The binder covers a surface of deoxyribodipyrimidine photo-lyase made of a short strand, the loops on either side of it and two helices. Aromatic side chains and arginines are prominent there. The starting design is a minibinder of 78 residues.

Target: MNKPFKPDYADIEWSYNAEHFNAWCEGKTGFPIVDAAMRQLNHMGYMHNRPRMVVASFLSKDLLLDWRMGEKYFMEHLIDGDFASNNGGWGFSASVGVDPQPYFRIFNPLRQSERFDPDGDYIRQWVPELKDLDNKQIHDPYNRGAGDKAKKNGYPKPIVEHSECRERALAAYKAAVA

Starting binder: SFPYVLEVVLDDEHGRIYEYEEAVSVEERDELAELIRVADLDGMMDVVRRVLAENGLELPFPKVEPDWNVEIRVKPRQ

Backbone model:
Amino acid sequence: MNKPFKPDYADIEWSYNAEHFNAWCEGKTGFPIVDAAMRQLNHMGYMHNRPRMVVASFLSKDLLLDWRMGEKYFMEHLIDGDFASNNGGWGFSASVGVDPQPYFRIFNPLRQSERFDPDGDYIRQWVPELKDLDNKQIHDPYNRGAGDKAKKNGYPKPIVEHSECRERALAAYKAAVA
Amino acid sequence: SFPYVLEVVLDDEHGRIYEYEEAVSVEERDELAELIRVADLDGMMDVVRRVLAENGLELPFPKVEPDWNVEIRVKPRQ
Repeated sequence: MNKPFKPDYADIEWSYNAEHFNAWCEGKTGFPIVDAAMRQLNHMGYMHNRPRMVVASFLSKDLLLDWRMGEKYFMEHLIDGDFASNNGGWGFSASVGVDPQPYFRIFNPLRQSERFDPDGDYIRQWVPELKDLDNKQIHDPYNRGAGDKAKKNGYPKPIVEHSECRERALAAYKAAVA
Repeated sequence: SFPYVLEVVLDDEHGRIYEYEEAVSVEERDELAELIRVADLDGMMDVVRRVLAENGLELPFPKVEPDWNVEIRVKPRQ
């Protein structure tokens, strides 16, 4: 008997890096769109829908942190948080089997940043350390020639490298089904 | 019979967006479901390429690179 529903994803070996979780919560990851979104949440108890998906994917896949930690943080900080909707949205974003139809998604924070905030206005609003950067540099200052300015203004380097994190996430999900 | 729809959205390193929507069979849906379950992206793209070829389409790139944004979804046809 049997069964837990979708047991493969219960076996994901999450990271438990408290430093990375704190950086995510505080909006100090070095990924401007993630940091803008988390600072918006912390300041006003609201976050636009697309950024919600981006920060949830970042936490659970790029940082490989247990999505339930992120869900708890959202419930504690959203003004109008609803437990059932929040739980389902986080499970979907973490790819832990809440969608009844096949769905594969890996968000690249940089690509999502450029699509959501092409002019950099959202990032400038919530990450004032970056307000003087142009609309290309602001999405990825340390890799687009603005690292010295970002460092001088107190903006952190990226805490992880996305391509490496993608491979780690794919391996972790694959291992959970083995 | 093609009771499902495959939706693919890819965003490459140059900001170009590729979008495809094709009807797929139960067998193709089940094949993709298993590849998604085991996180086999290369296998997923092999199926996508085959489905597109069956409809006379070719992808304009040889492979998906690690920094691309990738979404692959199968849902019932409405």

The binder's third strand pairs with the target backbone from P102 to I106. Binder I36, L41 and M44 gather around target F104, while binder D11 and D67 form salt bridges with target R115 and R111, respectively. All structures and binding effects here are a model's predictions, presumably reasonable but not measured. Substitutions are always in the binder, and each round starts from the best design so far, the incumbent.

## Round 1: D11E, N69S, K75V

In this model, D11E, N69S and K75V together appear to leave the binder worse at binding the target. In the incumbent, D11 pairs with target R115, N69 hydrogen-bonds to target Q112 and the N108 backbone, and K75 only grazes target Q101. The variant cannot be placed reliably, so its contacts are unknown and no single substitution can be blamed.

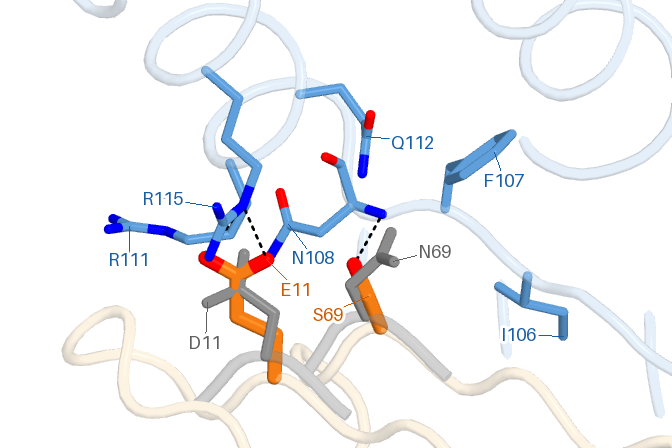
N69S and D11E near target F107, N108, R111, Q112 and R115, with old side chains gray, new ones orange and target residues blue. Here and below, any dashes link polar atoms that lie close in one sampled model; the discussion ignores those that don't recur across predictions.

## Round 2: I17V

With I17V, predicted affinity stays about where it was. Isoleucine and valine both just brush target R115, so the missing methyl group probably contributes little. The starting design remains the incumbent.

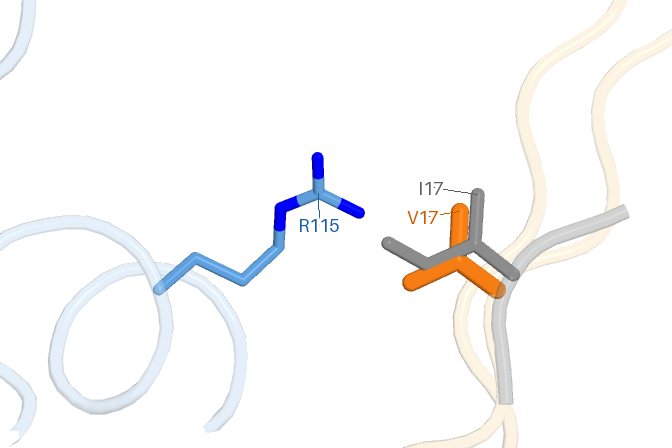
I17V beside target R115.

## Round 3: D11E

D11E alone seems to hurt predicted binding badly. D11 lies against target R111 while forming its salt bridge with R115. Glutamate keeps the charge but adds a methylene, and the model no longer settles on a binding position. Charge alone evidently does not suffice, and the longer side chain may fit poorly beside these arginines.

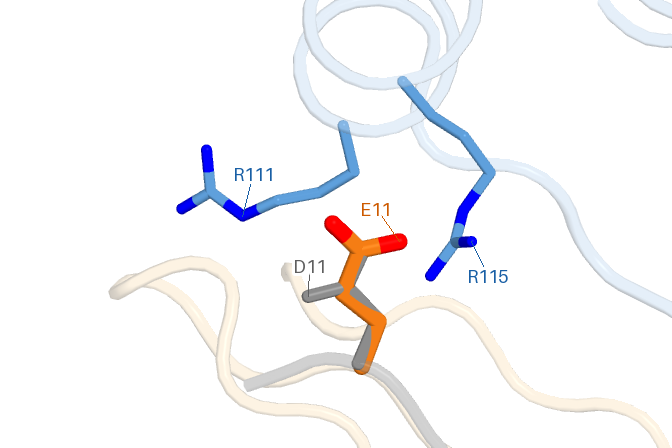
D11E with target R111 and R115.

## Round 4: E71A

E71A yields a binder predicted to grip the target less firmly than the incumbent does. E71 hydrogen-bonds to target Y103 and rests against R105. Alanine is too short to do the same and is a poorer strand former. Either could matter, but there is no dependable model of the new complex to check.

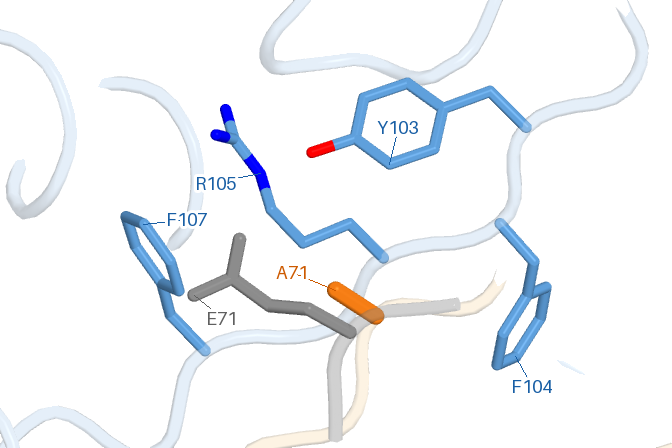
E71A near target Y103, F104, R105 and F107.

## Round 5: E13I

In this model, E13I appears to leave the binder far worse at binding. E13 sits in a loop and has only glancing contact with target R111, and the variant's placement is uncertain. That contact does not explain so large a loss. A branched, nonpolar residue may disturb the loop or remove a useful negative charge.

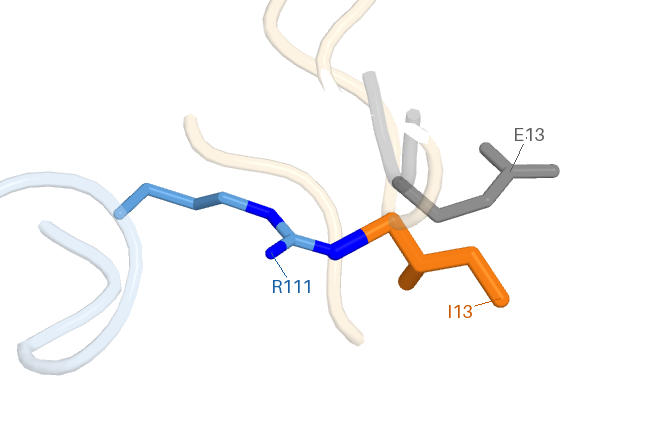
E13I beside target R111.

## Round 6: N69A

With N69A, predicted affinity falls sharply. N69, in the third strand, nestles against target F107 and R111 and hydrogen-bonds to Q112 and the N108 backbone. Alanine has no polar side-chain atoms, and the model finds no convincing arrangement for the complex. The polar group probably anchors this end of the strand.

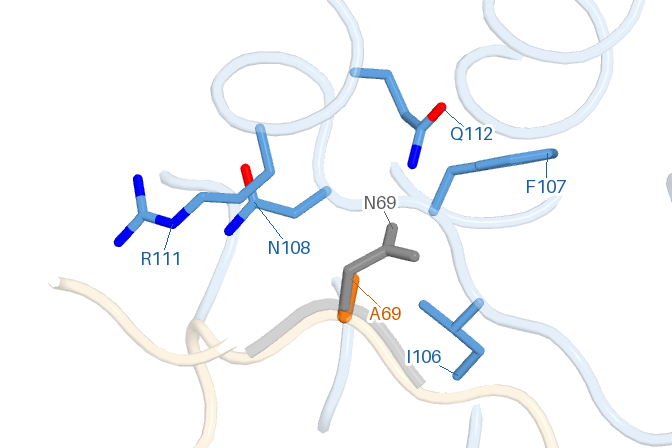
N69A near target I106, F107, N108, R111 and Q112.

## Round 7: N69D

N69D seems to help predicted binding. Aspartate keeps the hydrogen bonds and close contacts of asparagine and adds a salt bridge to target R105. Binder E71 also settles against target Y103. The likely advantage is a negative charge in a side chain of nearly the same shape, at a site flanked by arginines. This variant becomes the incumbent.

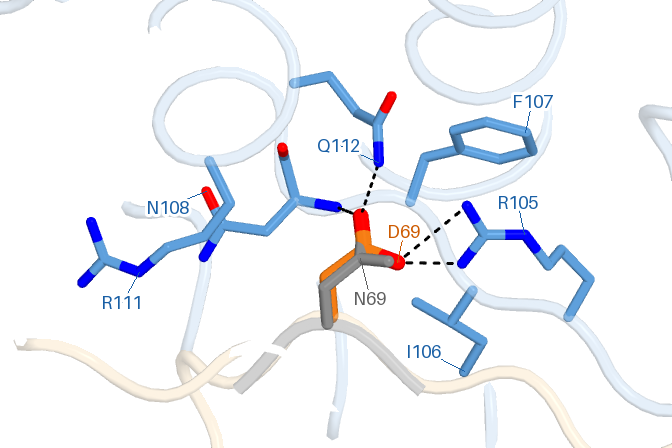
N69D among target R105, F107, N108, R111 and Q112.

## Round 8: E13Y

E13Y yields a binder expected to hold the target far less firmly. In the current incumbent, E13 makes a backbone hydrogen bond to target R111. Tyrosine could in principle do so too, yet the variant has no trustworthy placement. Both tyrosine and isoleucine remove the charge and add hydrophobic bulk, which suggests that this loop prefers an acidic or at least strongly polar residue.

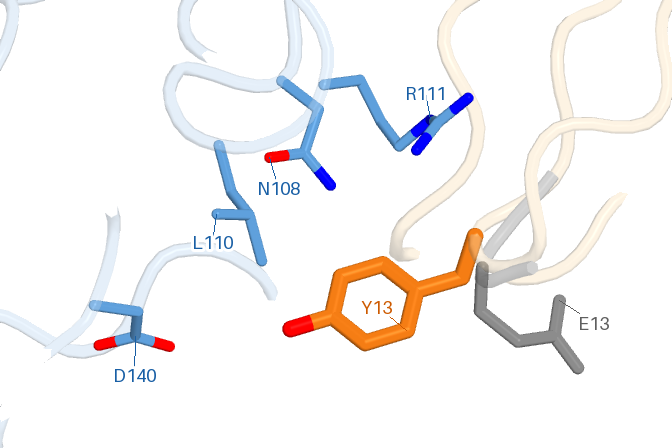
E13Y near target N108, L110, R111 and D140.

## Round 9: E65G

In this model, E65G appears to leave the binder better at binding. Position 65 hydrogen-bonds to target R166 through the backbone, and glycine preserves that bond. Elsewhere, binder R37 gains a backbone hydrogen bond with target Y9. Glycine may let the loop adopt a more comfortable shape, though the local contacts do not show why it helps. E65G joins N69D in the incumbent.

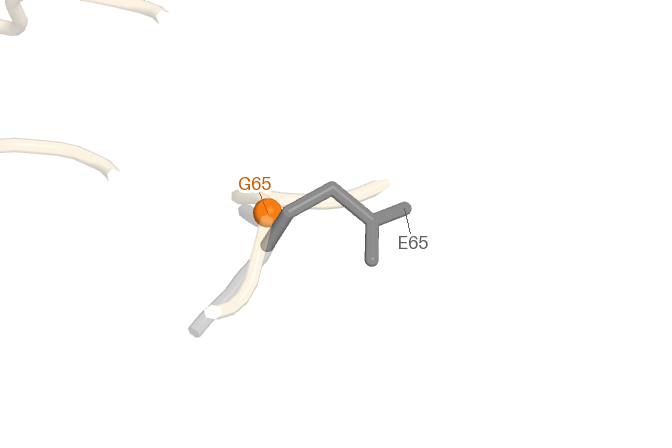
E65G, with no target residue close enough to be drawn.

## Round 10: I17V, V26S, E34R

With I17V, V26S and E34R, computed affinity falls. Position 17 loosens its contact with target R115, while positions 26 and 34, in the first helix, have no lasting target contact before or after. Binder R29 loses its hydrogen bond to target Q101, and binder A39 its contact with target K174. I17V was neutral in an earlier background, so the helix substitutions may be acting indirectly, but neither is tested alone.

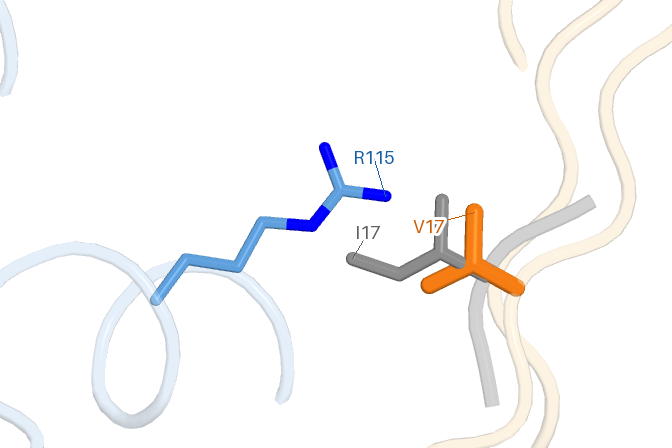
I17V beside target R115.

## Round 11: P66S, R73M, K75R

The combination of P66S, R73M and K75R seems to hurt predicted binding. Serine keeps the backbone bond to target R166 but loses proline's contact with S163. Positions 73 and 75 meet target Y103 and Q101 much as before. Binder W68 gains a backbone bond to target R166, but the links from binder D69 and V70 to target R105 disappear, as does the bond from binder R29 to target Q101. Losing a rigid proline could shift the adjoining strand, although the effects cannot be separated.

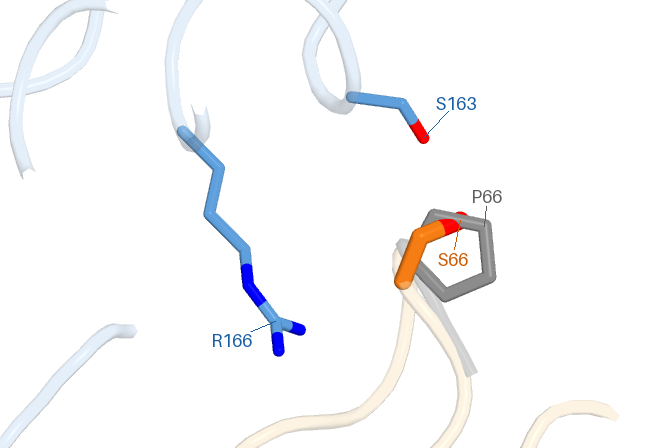
P66S with target S163 and R166.

## Round 12: V64S

V64S yields a binder predicted to grip much less firmly. Both residues merely skim target R166, so the changes lie elsewhere. Binder V70 loses a backbone bond to target R105, and binder I72 loses side-chain contact with target F104. New contacts of binder A39 and L41 with target Y173 and L170 apparently do not compensate. Valine may support the loop that leads into the pairing strand.

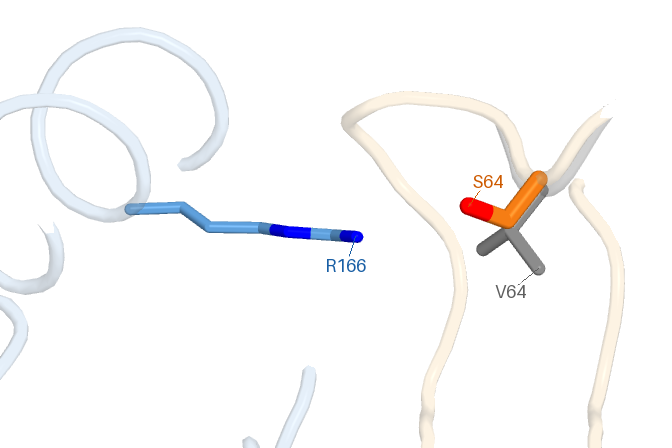
V64S beside target R166.

## Round 13: V9E, D11V, K75V

In this model, V9E, D11V and K75V appear to leave the binder better at binding. Position 9, previously without a stable target contact, now forms a salt bridge with target R115. V11 gives up that pairing and lies against R111 and R115, while V75 no longer grazes target Q101. Binder A39 gains contact with target Y173, but the polar links from binder D69, V70 and E71 to target R105 are lost.

Plausibly, E9 takes over the charge pairing while compact valine meets the nonpolar stems of the arginines. No substitution can be credited alone, and all three are carried forward.

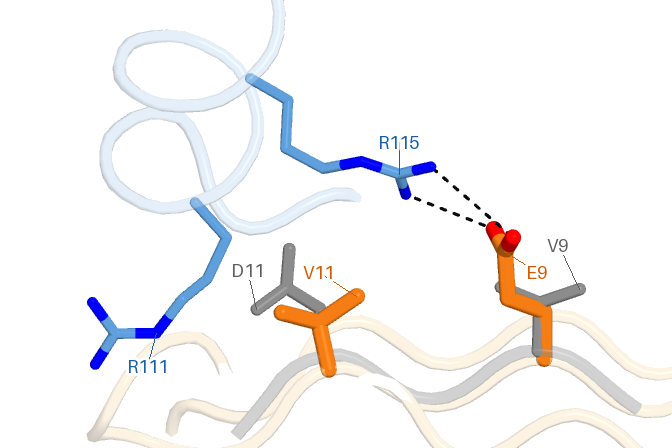
D11V and V9E with target R111 and R115.

## Round 14: A33G, I36E, V64A

With A33G, I36E and V64A, predicted affinity drops steeply. In the incumbent's first helix, A33 touches target P102 and I36 sits against P102, Y103 and F104, while V64 is at the fringe of target R166. The variant cannot be docked with confidence. A charge on the hydrophobic patch, a glycine in the helix and a smaller residue at 64 are all possible causes.

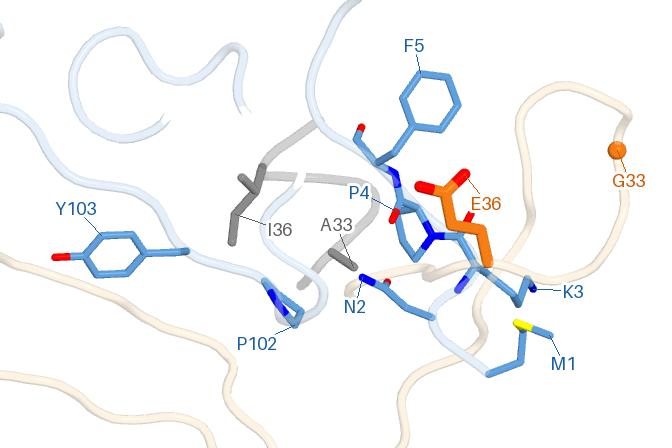
I36E and A33G, with the variant laid onto the incumbent's pose, near target P102, Y103 and M1 to F5.

## Round 15: E71I

E71I seems to hurt predicted binding. Isoleucine still lies against target Y103 and R105 and also reaches F107, but it cannot make glutamate's hydrogen bond to Y103. Since alanine also falls short here, the polar, acidic tip probably matters more than extra nonpolar contact. The incumbent is unchanged.

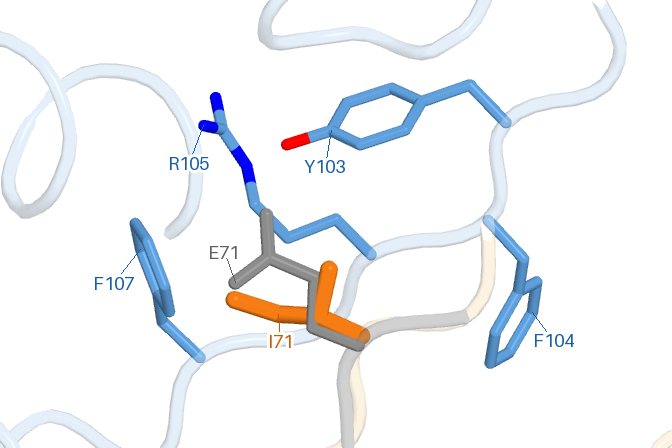
E71I near target Y103, F104, R105 and F107.

## The resulting design

The best design is that of round 13, carrying V9E, D11V, E65G, N69D and K75V. It is predicted to bind far better than the starting design, and its interface is modelled with confidence.

Final binder: SFPYVLEVELVDEHGRIYEYEEAVSVEERDELAELIRVADLDGMMDVVRRVLAENGLELPFPKVGPDWDVEIRVVPRQ

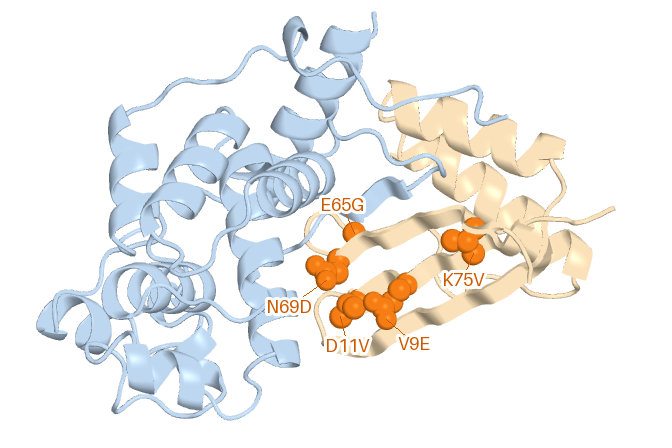
The whole final complex, with the target pale blue, the binder pale orange and side chains that differ from the start as orange spheres.

## What this target wants

The predictions favor a binder strand whose V70, I72 and V74 pair with the backbone of target I106, F104 and P102. Beside it, nonpolar binder residues 33, 36, 41 and 44 cover the patch from target P102 to F104, and V38 and A39 meet the target helix from L170 to V177.

Around the target's arginines, the model prefers precisely placed acids: aspartate at binder 69, glutamate at 13 and 71, and the retained D67 facing target R111. Target R115 is well served by binder E9 together with V11. Target R166 is held through the binder's backbone, and glycine is favored at 65.

The predictions argue against glutamate at 11, isoleucine or tyrosine at 13, serine at 64, alanine at 69, and alanine or isoleucine at 71. Putting a charge at 36 or replacing P66 also looks risky, though both are tried only in combination. Even positions with little target contact, such as 13 and 64, can strongly affect predicted binding.